Designing a minibinder against phosphoribosyl-AMP cyclohydrolase

A methionine, set among leucines and an isoleucine on a hydrophobic helix, marks this site on bacterial phosphoribosyl-AMP cyclohydrolase. Nearby loops add arginines, aspartates and prolines.

Target sequence: MIVSHSHSDLAERYPPGSITQVVRWNDAGLVPVVTHDQRTGEVLMVAHANADALGRTLATSLATYFSRSRGGLWLKGTTSGDVQVVREVRVDCDGDVLLYLVEADGPACHTGRRSCFSWRVDDDASVHCDRPVLARMISSLLSPESPS

Starting binder, 68 residues: SPPYTEDDQEVILDRLAREAVRQGLNKDAVFDRFVRRFGLDERRAARLRARFEAVYRRARRRRERAAQ

This is the structural model for those sequences.
């Protein structure tokens, strides 16, 4: 049986320091995070955060997520330099989704595309990718004599 | 390969500026390759050069701050 307890609407105001209590964590202690490009309004990715990841994000303004598959925190862009500077955090009306408005320093998707939402469902329900891999172009332009 | 939108090109450009700092590349050569690859006209090239230079300067300041 699915219990809708977590979908209670939020109050209009909470005191400072309440964010961890405002968020409706799921059974695994996680909340989905939708990440938006602040400049364009484009949805870039969806991931998860636990309380520690959210706390680090708020403290540093650098988007930090929780990876269920690796069982740990990940700071977006640590290796690639494709960090996401969080300019605003919002919470949805019943507290069970977060929205990060970010200034993205590079492709947001591990596929090297600007957004993870690069596969279109067409009118006939077929699916195709209509977005280019930016990482490949970047590498090409950084290396003028690197034919592959 | 799908086309690169203007938003895609700006993401590419910003990353090129930061990498030019990080790798010590000739920023003018990098920008010139970008202009040629995307066939930019004079007006758009001028606007994007201004953006490229701004991102480059910000990245250089960040690197200098981190070195102290």
């Amino acid at each position: 049986m699915i219990v809708s307890h977590s979908h209670s609407d939020l109050a209009e105001r909470y005191p400072p320091g309440s964010i961890t209590q405002v968020v409706r964590w799921n059974d695994a202690g996680l909340v989905p995070v939708v990440t938006h490009d602040q400049r364009t309004g484009e949805v870039l990715m969806v991931a998860h955060a636990n309380a520690d990841a959210l706390g680090r994000t708020l403290a540093t303004s650098l988007a930090t997520y929780f990876s269920r598959s690796r069982g740990g925190l990940w700071l977006k862009g640590t290796t690639s330099g494709d960090v996401q500077v969080v300019r605003e955090v919002r919470v949805d009306c019943d507290g069970d989704v977060l929205l990060y408005l970010v200034e993205a320093d590079g492709p947001a998707c591990h596929t090297g595309r600007r957004s993870c939402f690069s596969w279109r469902v067409d009118d006939d329900a077929s699916v195709h990718c209509d977005r280019p891999v930016l990482a490949r172009m970047i590498s090409s332009l950084l290396s003028p004599e690197s034919p592959s | 390969s799908p086309p690169y939108t203007e938003d895609d090109q700006e993401v590419i450009l910003d990353r090129l500026a930061r990498e030019a700092v990080r790798q010590g590349l000739n920023k003018d050569a990098v920008f010139d390759r970008f202009v040629r690859r995307f066939g930019l006209d004079e007006r758009r090239a001028a606007r994007l050069r201004a953006r490229f230079e701004a991102v480059y300067r910000r990245a250089r300041r960040r690197r200098e701050r981190a070195a102290q």

The binder's first helix runs from target Arg39 and Arg114 across the hydrophobic patch of target Leu134, Met137, Ile138, Leu141 and Leu142. Its opening loop and second helix also reach the patch. Every structure and binding effect here comes from computation, not experiment. Each trial changes the parent, the best binder so far, and only an improvement is carried forward.

Where does the variant with p.Pro2Val, p.Asp7Pro and p.Val11Tyr stand against the starting design?

Prediction: Ahead, and it becomes the parent. In helix 1, Tyr11 reaches further than valine, hydrogen-bonding to target Asp82 and adding contact with target Asp105, Pro107 and Ile138. This may outweigh the salt bridges lost at binder positions 7 and 15 and the packing lost at 2, although no change is tested alone.

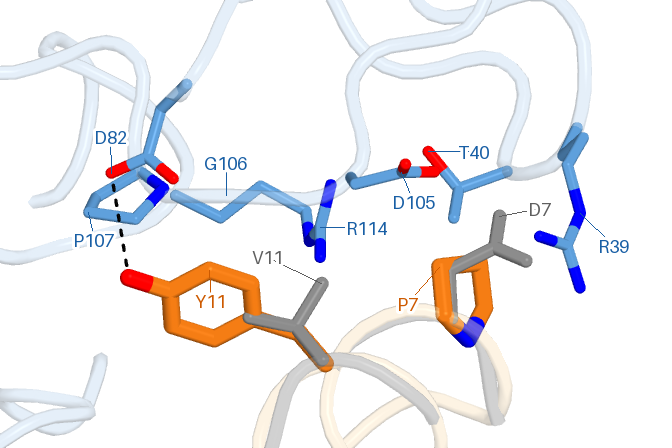
Changes p.Val11Tyr and p.Asp7Pro, old side chains gray and new orange, with target residues including Arg39, Asp82 and Arg114 in blue. Each close-up shows one of several predicted models, with close polar atoms joined by dashes; the text counts only contacts that most of the models share.

How would you sum up the effect of p.Tyr11Lys, p.Arg33Lys and p.Arg37Gln?

Prediction: Steep decline. No reliable bound arrangement emerges. Plausible costs are the tyrosine ring and, in helix 2, Arg37's contact with target Met137 and Leu141.

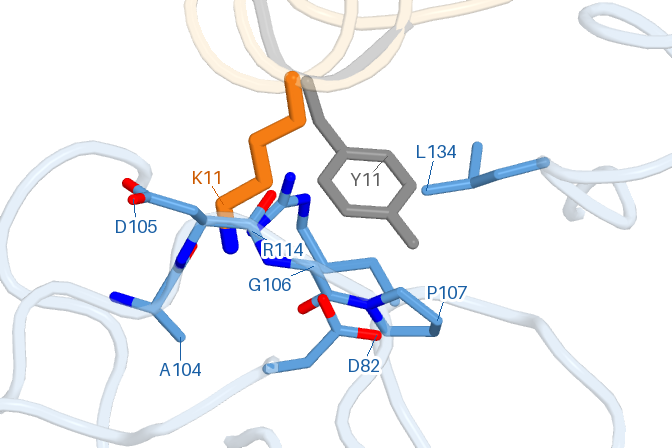
Change p.Tyr11Lys near target Asp82, Asp105 and Leu134.

Would you expect p.Tyr11Ala, p.Arg15Gln and p.Leu16His to loosen the binder's hold?

Prediction: Yes, greatly. The binder cannot be placed with confidence. All three helix 1 positions touch target Ile138 in the parent, and small alanine and polar histidine probably cover it poorly.

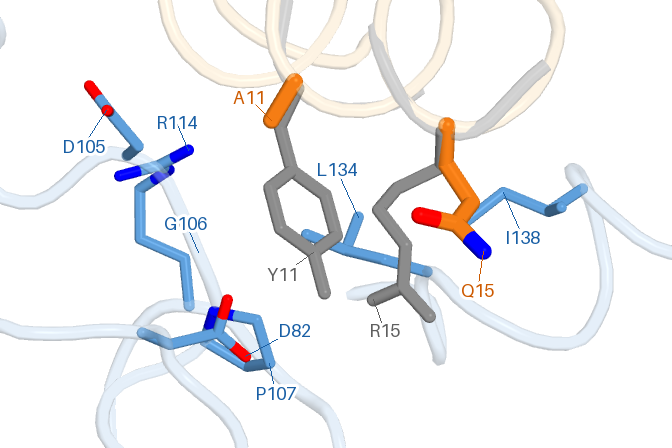
Changes p.Tyr11Ala and p.Arg15Gln near target Asp82, Leu134 and Ile138.

What verdict would you give p.Pro3Lys, p.Asp8Glu and p.Arg33Glu?

Prediction: Neutral; binding is about flat. The longer Glu8 moves its salt bridge from target Arg114 to target Arg131, which Lys3's backbone also bonds to. Position 33 loses its hydrogen bonds to the target backbone, so these seem dispensable or compensated.

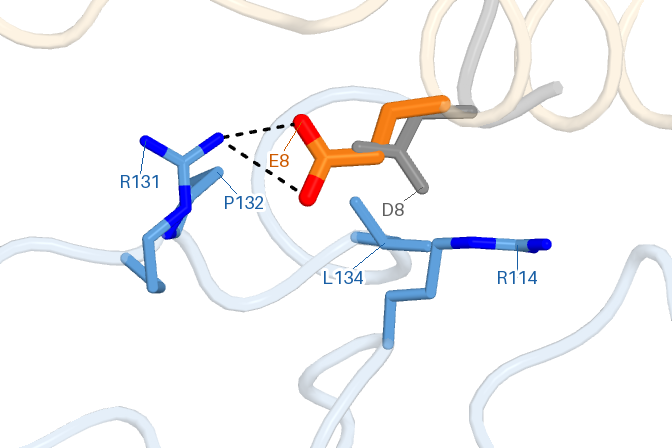
Change p.Asp8Glu with target Arg114, Arg131 and Leu134.

Where do p.Leu16Asp, p.Phe34Trp and p.Arg36Ser leave the binder relative to the parent?

Prediction: Far behind. No dependable complex is modelled. Leu16 lies against target Ile138, Leu141 and Leu142, where burying a carboxylate should be costly. Binder Phe34 and Arg36 have little or no target contact, but may support the fold.

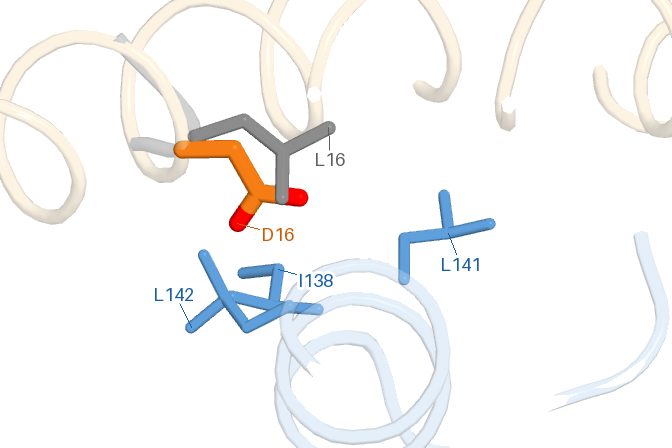
Change p.Leu16Asp beside target Ile138, Leu141 and Leu142.

In brief, what follows from p.Tyr11Lys, p.Leu16Met and p.Phe34Thr?

Prediction: Sharp decline. The binder's placement is uncertain. Methionine keeps position 16 hydrophobic, so suspicion falls more on the aromatic rings removed at 11 and 34.

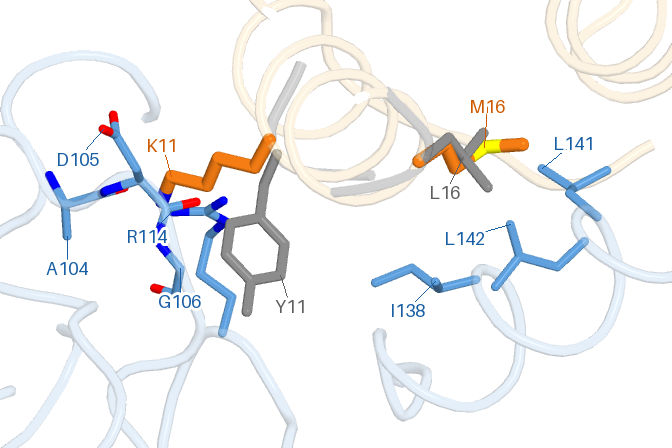
Changes p.Tyr11Lys and p.Leu16Met near target Asp105, Ile138 and Leu142.

Would p.Glu19Gln, p.Arg33Glu and p.Arg36Glu weaken the hold?

Prediction: Yes, severely. No convincing binding mode appears. In the parent, Glu19 touches target Leu142 and Arg33 bonds to the backbone on either side of it. Since Glu33 is tolerated in an earlier trial, the trouble may lie in the other changes or in reversing two charges on helix 2.

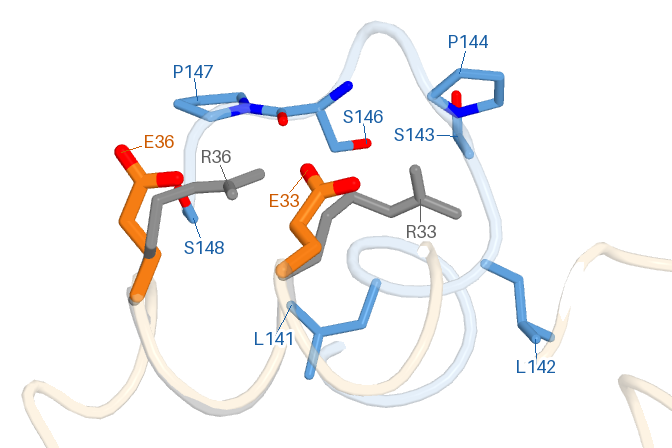
Changes p.Arg33Glu and p.Arg36Glu near target Leu141, Ser143 and Pro144.

How would you judge p.Asp8Thr, p.Arg33Lys and p.Arg36Lys?

Prediction: Unfavourable; binding drops a long way. Thr8 still touches target Leu134 but cannot form a salt bridge with target Arg114, which also loses its hydrogen bond to binder Pro7. Lys33 finds new hydrogen bonds, so the losses around that target arginine are a possible cause.

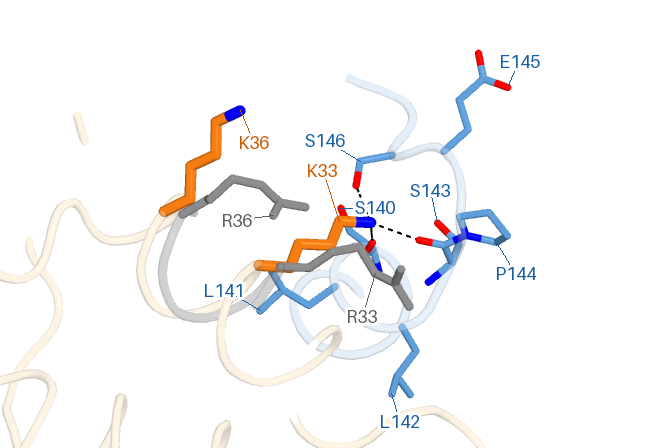
Changes p.Arg33Lys and p.Arg36Lys with target Ser140, Ser143 and Ser146.

Where does the variant with p.Pro3Val, p.Arg15Gln and p.Gln23Arg stand?

Prediction: Ahead, so all three changes enter the parent. In the opening loop, Val3 forms a main-chain hydrogen bond with target Asp130, perhaps helped by having the backbone NH that proline lacks. Gln15 keeps the contact with target Ile138, and position 23 still only grazes target Leu142. The new bond may contribute, but it is not isolated.

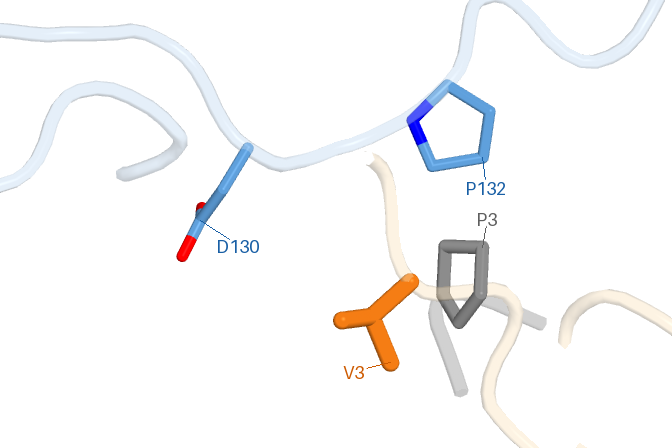
Change p.Pro3Val beside target Asp130 and Pro132.

What, in short, comes of p.Val3Ala, p.Tyr4Phe and p.Ile12Leu?

Prediction: Major decline. Phe4 and Leu12 both gain contact with target Leu134, but Ala3 loses the bond to target Asp130 and binder Tyr11 leaves target Ile138. Side-chain shape seems to matter beyond simple hydrophobicity.

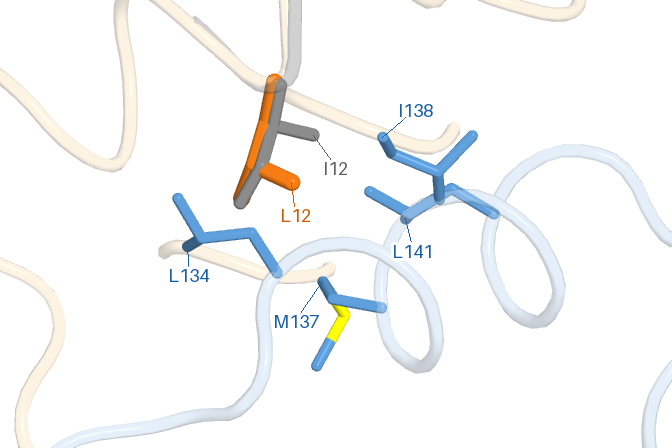
Change p.Ile12Leu among target Leu134, Met137 and Ile138.

Do you expect a looser hold with p.Glu10Arg, p.Tyr11Val and p.Phe52Tyr?

Prediction: Yes, much looser. Arg10 replaces a salt bridge to target Arg39 with a like charge, while the short Val11 misses target Asp82, Asp105 and Ile138. Either could be responsible. Position 52, in helix 3, makes no lasting target contact.

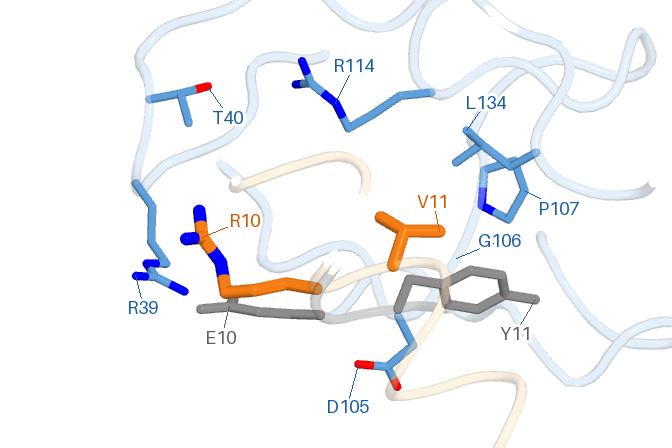
Changes p.Tyr11Val and p.Glu10Arg with target Arg39, Pro107 and Leu134.

What is your verdict on p.Glu10Thr, p.Glu19Gln and p.Asp41Ser?

Prediction: Neutral; binding hardly moves. Thr10 gives up the salt bridge to target Arg39, which therefore looks optional. Gln19 rests on target Leu142 as glutamate does, and loop position 41 stays off the interface.

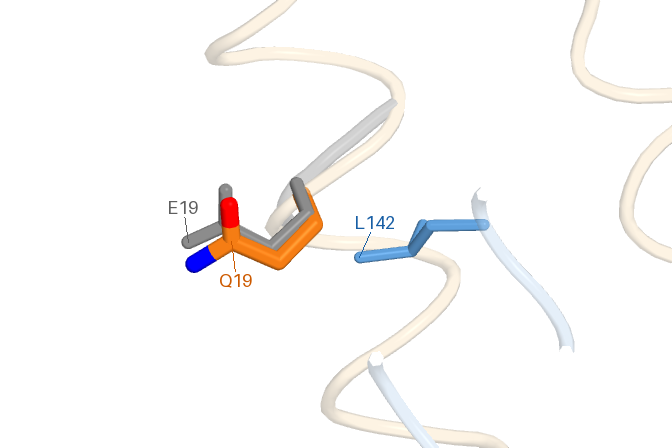
Change p.Glu19Gln beside target Leu142.

How does the variant with p.Val3Thr, p.Arg23Gln and p.Glu42Pro compare with the parent?

Prediction: About level. Threonine, branched like valine, keeps the main-chain bond to target Asp130. Since alanine does not, branching may help hold the loop extended. Binder positions 23 and 42 offer little or no contact either way.

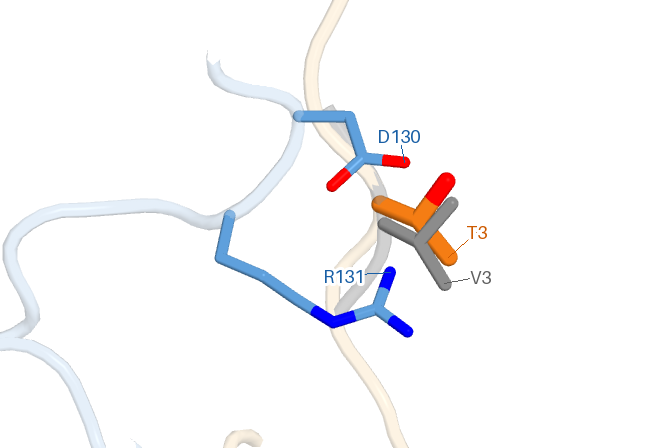
Change p.Val3Thr beside target Asp130 and Arg131.

How would you briefly describe the result of p.Glu10Gln, p.Arg33Tyr and p.Phe34Arg?

Prediction: Steep decline. There is no trustworthy complex to inspect. The parent's Phe34 only brushes target Leu141, so a charge there may disturb the binder's own packing, though Tyr33 could also fit badly.

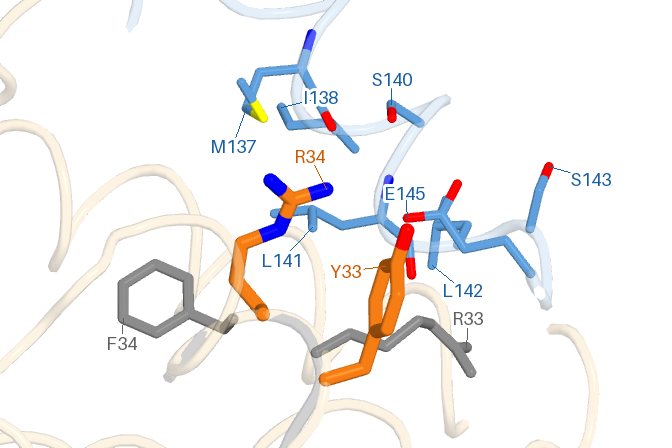
Changes p.Arg33Tyr and p.Phe34Arg near target Met137, Leu141 and Ser143.

Would p.Val2Tyr, p.Glu6Gln and p.Ile12Tyr loosen the grip?

Prediction: Yes, drastically. The model settles on no clear placement. Ile12 sits against target Met137 and Ile138, where a bulky tyrosine may not fit. Binder Val2's contact with target Arg131 and Pro132 is also at stake.

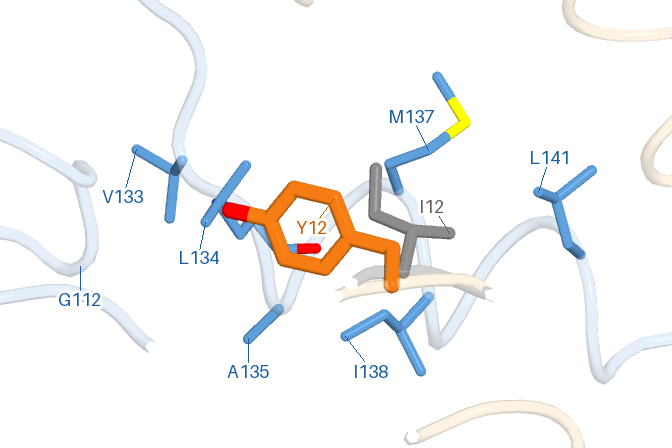
Change p.Ile12Tyr among target Leu134, Met137 and Ile138.

What verdict suits p.Tyr11Phe, p.Gln15Phe and p.Leu48Phe?

Prediction: Unfavourable; binding falls sharply. Phe11 keeps the ring contacts but has no hydroxyl for target Asp82. Phe15 touches target Ile138 while binder Leu16 loses it, which suggests crowding. Both may count, as may Phe48 away from the interface.

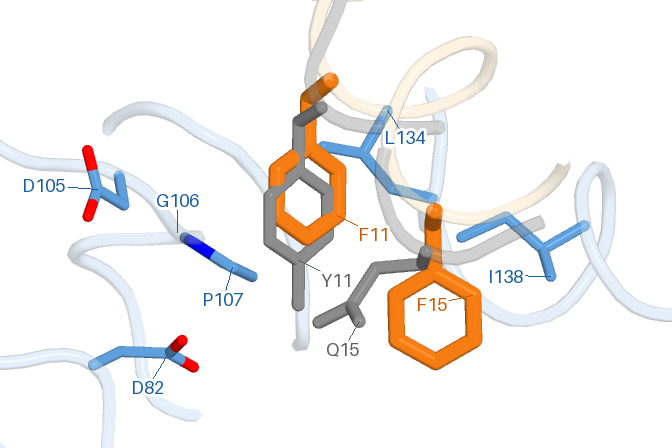
Changes p.Tyr11Phe and p.Gln15Phe with target Asp82, Pro107 and Ile138.

Where do p.Tyr11Trp, p.Arg23Gln and p.Phe38Glu place the binder?

Prediction: Far behind the parent. Trp11 preserves tyrosine's contacts, including the bond to target Asp82, and Gln23 is tolerated elsewhere. Glu38 is the likelier cause, setting a helix 2 charge against target Met137, although binder Val3 also loses its main-chain bond.

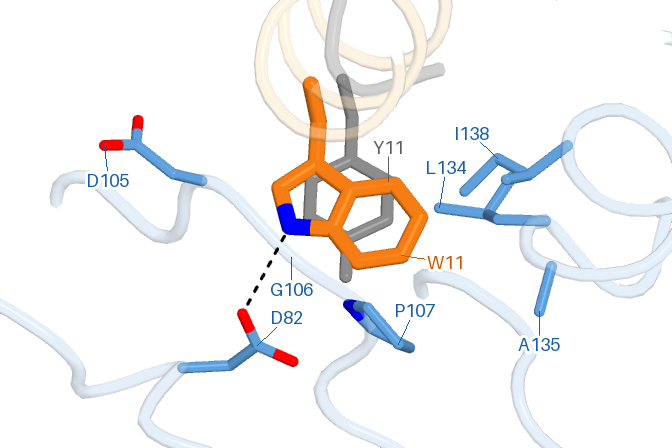
Change p.Tyr11Trp with target Asp82, Pro107 and Leu134.

In a phrase, what do p.Pro7His, p.Tyr11His and p.Arg23Tyr do to binding?

Prediction: Large decline. His7 gains a hydrogen bond to target Arg39, and His11 bonds to the backbone of target Asp105. The smaller ring at 11, however, no longer reaches target Asp82 or Ile138, and the new bonds apparently do not compensate.

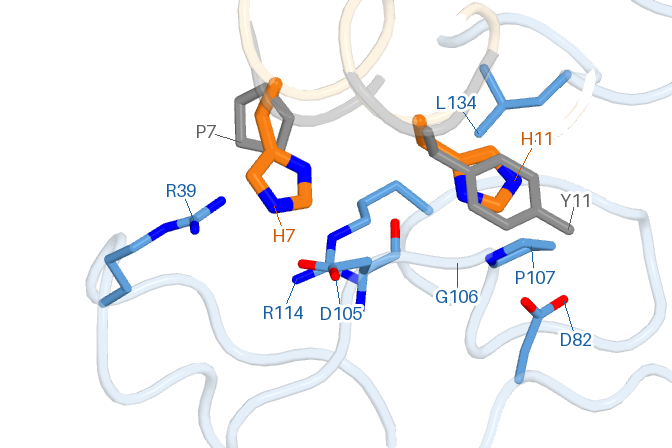
Changes p.Tyr11His and p.Pro7His with target Arg39, Asp82 and Asp105.

The best design overall carries p.Pro2Val, p.Pro3Val, p.Asp7Pro, p.Val11Tyr, p.Arg15Gln and p.Gln23Arg. It is predicted to bind better than the start, with a confidently modelled interface.

Final sequence: SVVYTEPDQEYILDQLAREAVRRGLNKDAVFDRFVRRFGLDERRAARLRARFEAVYRRARRRRERAAQ

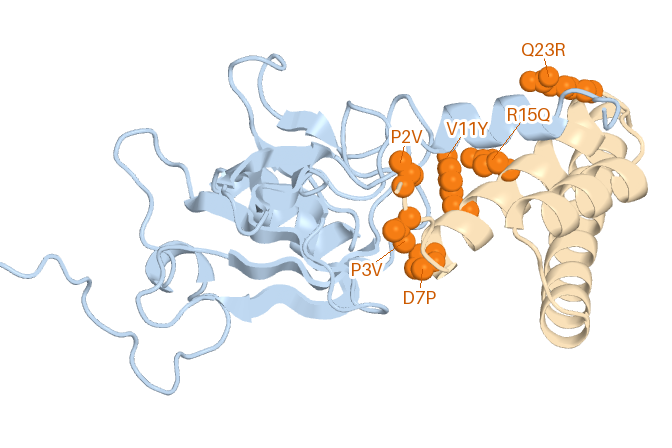
The whole final complex, with the target pale blue, the binder pale orange and side chains that differ from the start as orange spheres.

The predictions favour a binder centred on tyrosine at 11, its ring against target Asp105 to Pro107, Leu134 and Ile138, and its hydroxyl reaching target Asp82. They favour hydrophobic cover of the target helix from binder Tyr4, Ile12, Leu16 and Phe38, helped by the long side chain of Arg37. Valine or threonine at binder position 3 suits main-chain pairing with target Asp130, and an acidic residue suits position 8. Binder positions 10, 19 and 23 accept some neutral polar replacements.

Because changes always come in groups, what to avoid is an inference: replacing binder Tyr11, reshaping Ile12, or putting charge at 16 or 38. Every variant altering binder Phe34 or Arg36 is also predicted to bind far worse, which their target contacts do not explain, so both are safer kept.